# Side-chain chemistry at a minibinder interface with YtxJ

A surface that mixes polar and nonpolar groups poses a chemical problem: a binder must cover the nonpolar ones while replacing the hydrogen bonds that the polar ones made with water. The site studied here, on the bacillithiol system redox-active protein YtxJ from Bacillales, was such a surface. All structures and binding effects described were computed, and none was measured.

Target sequence: MEAVNQLSTVEEWNAVHKLSEQKPVFVFKHSTRCPVSADAYDQYMSYLNKEPNAGVEYCLVLVVESRPVSNAIAETLSVKHESPQAILIKNGEAVWHTSHWRITKESLKENVK

Starting minibinder: PPPPRRRRDRRIRLLIRVLRRLRRILRRLRRGGRPDRELRRELERLAEVFFKLADYYYDYDGGGNERIDRLMEEIFRAFKEIMREMRRA

Folding the sequences together gives this model.
């Protein structure tokens, strides 16, 4: 299973945002209080356990617990906050994003590359 | 500051409307109805309304209201059942 880089500080976010100039960075924004986000989180974990793309940096943000990180991501990428939300970043820009029940292991496999 | 009861009442009424519409769609699909373009657009509109309320409620308002939590779970379950039916159609 691919390791997940949980971003708890804005500094950690800034680092992976800059890393996106070298390799794709994927961010999953998770709301721990929301059942929809729990389902999407299970899908993300299933995807990572089965067929993740080895070249991608996989990240997790807990949007309530790490609000400043969640806000920084939305501001930096100009992507309206939603939760759950999946964002693929290349060269500092969001190149694909989706949210809610559209986050499935199938949609992740199709788009995270 | 605005009274919480008035905002809660409007949210509850809207969630009840969403749930009723979803249950009507689910019954239609279970009776053999096929998901056409109009039904798909209605589902998208209902999802947009629901997730706007859910995102704010869970991420910013703190969650934890028993009645709203129950409505949210029922709506989520209805969406999942509809998606299952649409895969069979």
């Amino acid at each position: 299973m691919e390791a997940v880089n949980q971003l708890s500080t804005v500094e950690e976010w800034n680092a992976v945002h800059k890393l996106s100039e070298q390799k794709p960075v994927f961010v999953f924004k998770h709301s721990t209080r929301c059942p929809v986000s729990a389902d999407a989180y299970d899908q993300y974990m299933s995807y990572l356990n089965k067929e993740p793309n080895a070249g991608v940096e996989y990240c997790l943000v807990l949007v309530v617990e790490s609000r400043p990180v969640s806000n920084a991501i939305a501001e930096t990428l100009s992507v309206k906050h939603e939760s759950p939300q999946a964002i693929l970043i290349k060269n500092g820009e969001a190149v694909w994003h989706t949210s809610h029940w559209r986050i499935t292991k199938e949609s992740l496999k199709e788009n995270v590359k | 500051p605005p009274p919480p009861r008035r905002r809660r009442d409007r949210r509850i009424r809207l969630l009840i409307r969403v749930l009723r519409r979803l249950r009507r769609i689910l019954r239609r699909l279970r009776r053999g109805g096929r998901p056409d373009r109009e039904l798909r657009r209605e589902l998208e509109r209902l999802a947009e309304v629901f997730f706007k309320l859910a995102d704010y409620y869970y991420d910013y308002d703190g969650g934890g209201n028993e009645r709203i939590d129950r409505l949210m779970e029922e709506i989520f379950r209805a969406f999942k059942e509809i998606m299952r039916e649409m895969r069979r159609a």

The 89-residue binder met the target through its second and third helices. Each design was made from, and compared with, the best so far, called the reference. Residues belong to the binder unless assigned to the target.

## The target's polar loops and tryptophan

D55->Q, in helix 2, increased predicted affinity. The aspartate had hydrogen-bonded to and packed against target H100, but lay near the like charge of target E82. Glutamine packed against E82 and hydrogen-bonded to the backbone of target H81 and S83, so the neutral amide probably relieved repulsion while supplying a donor. Elsewhere, F50 gained contact with target V36 and F76 with target W101, while Y60 left target H81. This design became the reference.

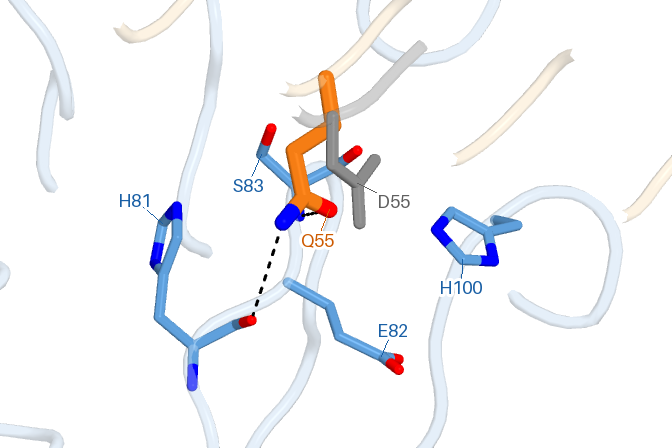
D55->Q beside target H81, E82, S83 and H100, with the old side chain gray, the new one orange and target residues blue. In every panel, a dashed line is a polar contact in that particular model; a bond that most other predictions lack is treated as absent in the text.

With F79->E, in helix 3, predicted binding was weaker. Phenylalanine had rested against target W101, which glutamate only grazed. F76 also lost that tryptophan, and Q55 its bond to target H81. A carboxylate was presumably a poor substitute for a ring beside the indole.

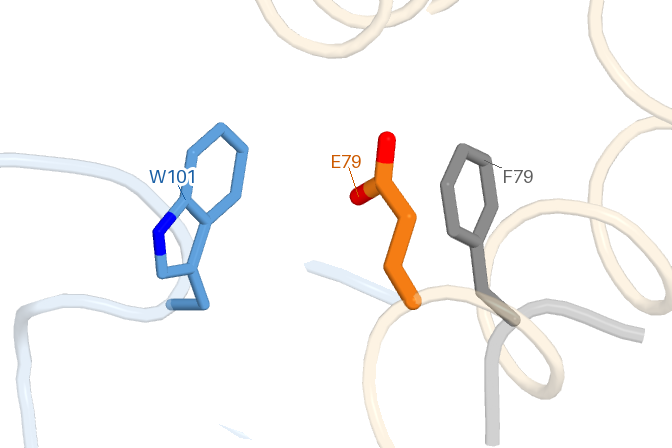
F79->E beside target W101.

D59->W/G62->W made the binder far less likely to bind, by the model. D59, in helix 2, had hydrogen-bonded to target S31, H81 and S83. Tryptophan exchanged those bonds for packing against target V63, R67, S70 and H81, keeping the backbone bond to R67. Loop position 62 retained its backbone bond to target R33. The lost polar bonds were the likelier cause, although the mutations were not separated.

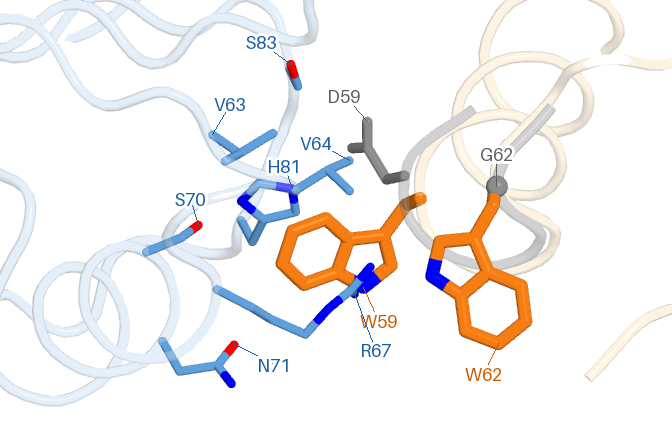
D59->W/G62->W with target V63, V64, R67, S70, N71, H81 and S83.

Predicted affinity fell sharply with D59->R. The model could no longer place the binder reliably, so no new contacts could be read. A long cation plausibly suited neither the space that had held aspartate nor the nearby charge of target R67.

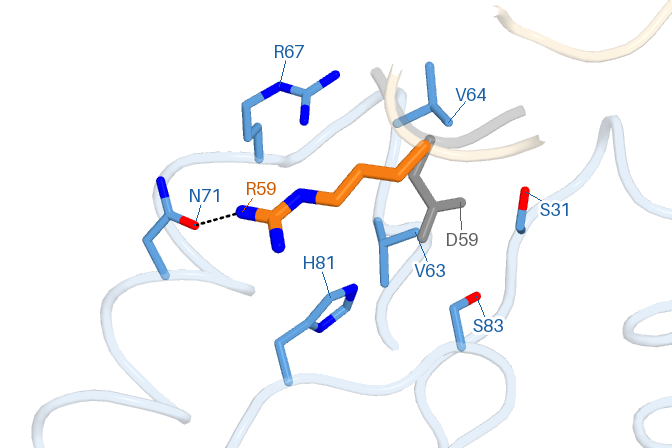
D59->R among target S31, V63, V64, R67, N71, H81 and S83.

## The binder's loop and nonpolar face

G64->L/M72->L gave stronger predicted binding and became the reference. Neither loop position 64 nor position 72 in helix 3 touched the target consistently, before or after. Y60 regained target H81, while Q55 lost its bond to that residue's backbone. These shifts did not explain the gain, and neither leucine could be credited alone.

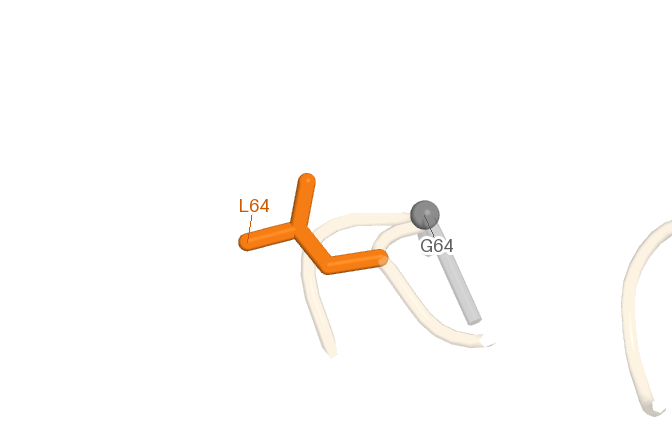
G64->L, with the old binder laid onto the new pose and no target residue near enough to draw.

M83->R, in helix 3, decreased predicted affinity. Arginine lay against target W101 as methionine had, while Y60 lost contact with target H81. Reaching the indole was apparently not enough, and an uncharged side chain may have suited it better.

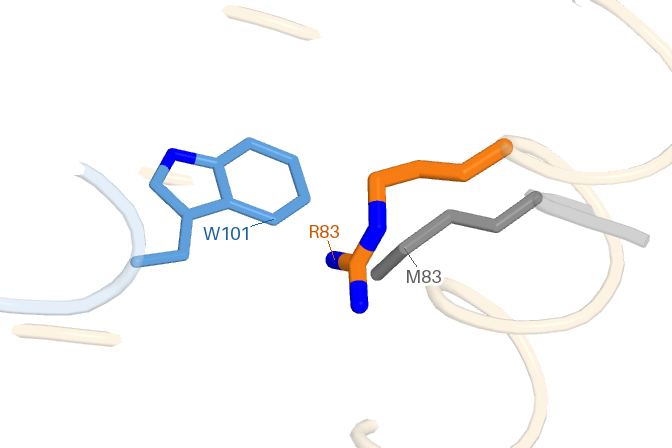
M83->R beside target W101.

After F50->M, in helix 2, predicted binding was much weaker. Phenylalanine had covered target V36, whereas methionine lay against target W101 instead. Q55 recovered its bond to target H81 but lost one to target H100. The rigid ring probably covered the valine in a way that the flexible chain did not.

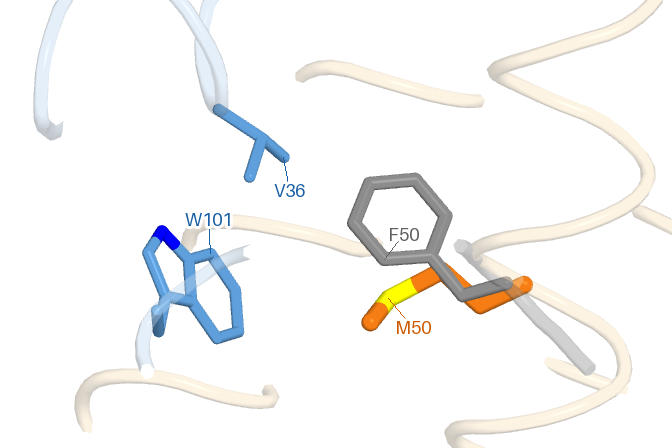
F50->M with target V36 and W101.

Y58->M/D59->Q, both in helix 2, left the design far less likely to bind, by the model, and without a dependable pose. Y58 had packed along target R33, C34 and P35, next to the hydrogen bonds of D59. The ring and the carboxylate were removed together, so their shares of the loss remained unknown.

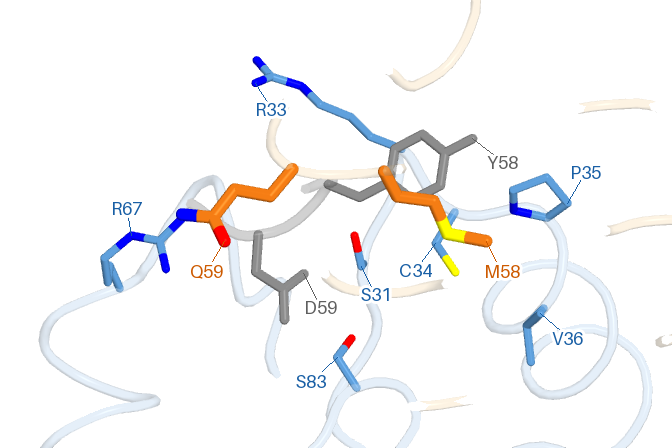
Y58->M/D59->Q with target S31, R33, C34, P35, V36, R67 and S83.

## Helix 3 and the margins

Predicted affinity rose with E73->K, in helix 3, and the mutation was carried forward. Glutamate had no lasting target contact in the reference, lysine merely brushed target P35, and Q55 lost its bond to target H100. The contacts offered no clear explanation, though the charge reversal may have favored the approach to acidic target D39.

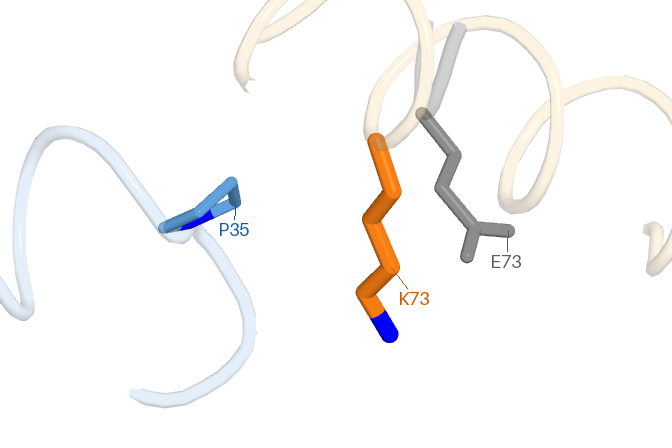
E73->K beside target P35.

Q55->M/M83->V weakened predicted binding. Methionine at 55 packed against target H81 and E82 but lacked the amide's hydrogen bonds to the target backbone. Valine at 83 no longer reached target W101. Either loss could have contributed.

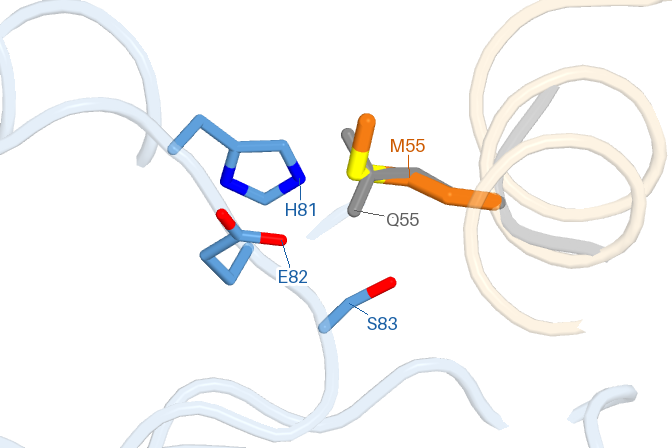
Q55->M beside target H81, E82 and S83.

E38->R, in helix 2, left predicted affinity essentially unchanged, and the reference stood. Neither side chain engaged the target consistently, which suggested that charge mattered little at this distance from the interface.

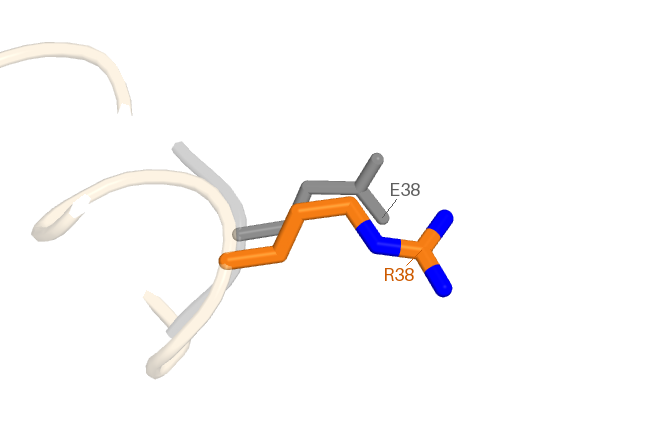
E38->R, with no target residue near enough to draw.

The M83->I design was less likely to bind, by the model. Like valine, isoleucine lost methionine's contact with target W101. Taken with the arginine result, this suggested that the position needed both reach and nonpolar character.

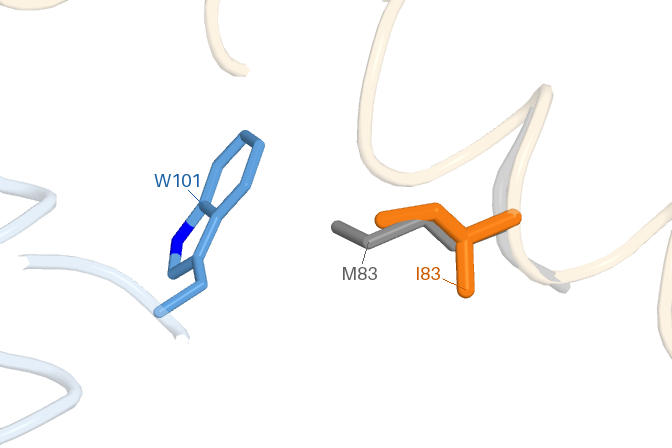
M83->I beside target W101.

P35->L, in a loop of the binder, made no appreciable difference to predicted binding and was not retained. Neither proline nor leucine held any lasting contact with the target.

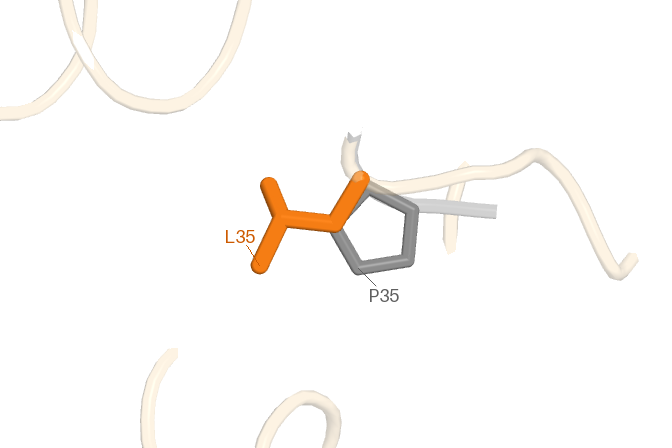
Binder P35->L, with no target residue near enough to draw.

## Helix 2 against the target's loops

F51->N caused a large decrease in predicted affinity. The ring had spanned target V36, H100 and W101. Asparagine still touched H100 and hydrogen-bonded to W101, but left V36. Q55 also regained its bond to target H100, and K80 came against target W101. The added polar bonds apparently could not repay the lost nonpolar packing.

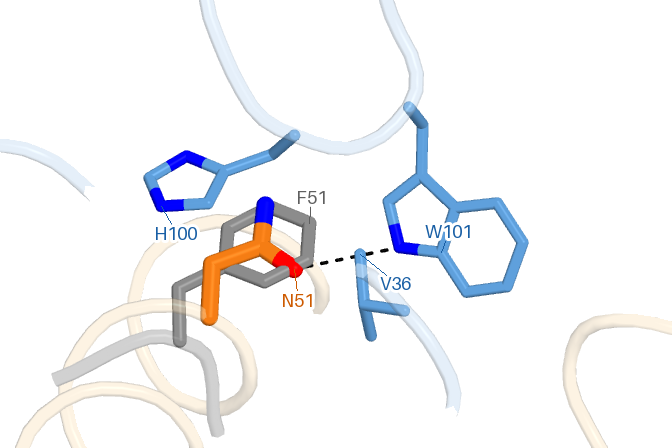
F51->N with target V36, H100 and W101.

With Y60->W, predicted binding was about the same, and the reference was kept. Tryptophan preserved tyrosine's packing against target R67 and added target H81, while Y58 gained a backbone bond to target R33. The position seemed to accept either ring, with no benefit from the extra contacts.

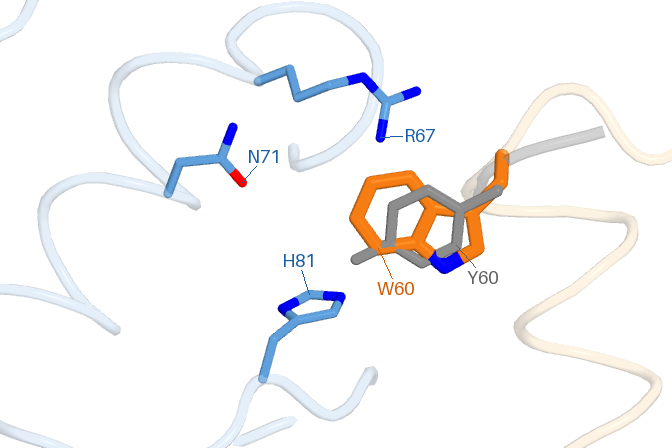
Y60->W with target R67, N71 and H81.

D59->K made predicted binding far weaker. As with arginine, no trustworthy pose remained. Every design that replaced this aspartate had fared much worse, consistent with a need for a short, anionic acceptor among target S31, H81 and S83, close to target R67.

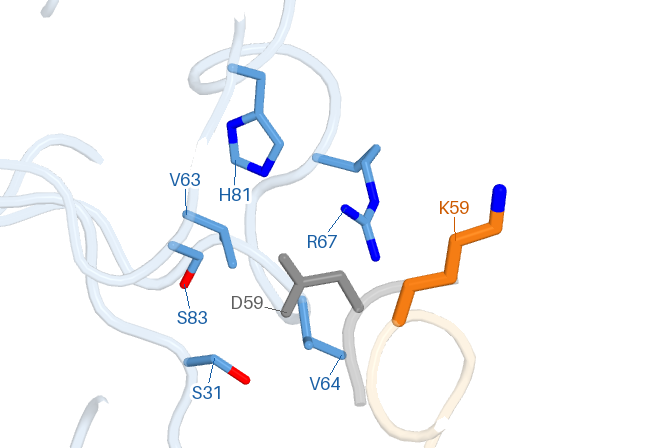
D59->K among target S31, V63, V64, R67, H81 and S83.

## What the site asked of a binder

The best design overall carried D55->Q/G64->L/M72->L/E73->K. It had a confidently modelled interface and was far more likely to bind, by the model, than the starting design.

Final minibinder: PPPPRRRRDRRIRLLIRVLRRLRRILRRLRRGGRPDRELRRELERLAEVFFKLAQYYYDYDGGLNERIDRLLKEIFRAFKEIMREMRRA

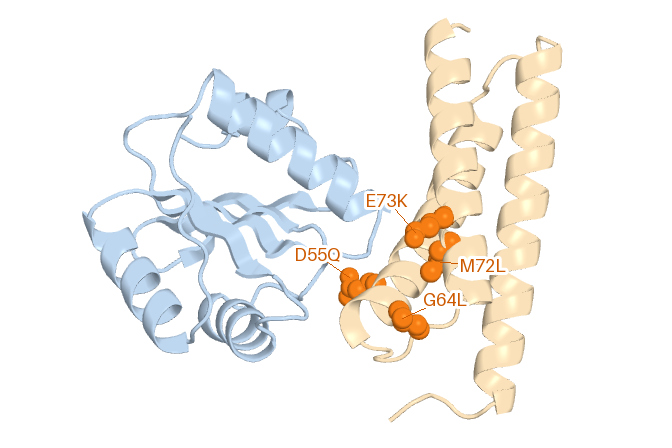
The final complex, with the target pale blue, the binder pale orange and side chains that differ from the start as orange spheres.

The predictions favored aromatic rings at 50, 51 and 79, covering target V36, H100 and W101 between them, with a long, nonpolar methionine at 83 against W101. Beside this patch they favored aspartate at 59, bonded to target S31, H81 and S83, and neutral glutamine at 55, bonded to the backbone near target E82. Position 60 took tyrosine or tryptophan against target R67. Y58 along target R33 to P35, F76 over target P35, V36, D39 and W101, and the salt bridge from K80 to target D39 completed the interface, though none was varied alone. Lysine at 73 and the paired leucines at 64 and 72 were favored for less certain reasons.

The predictions argued against an acid at 55, a cationic or bulky residue at 59, charged or short branched side chains at 83, and giving up the rings at 50, 51 or 79, even in exchange for new hydrogen bonds.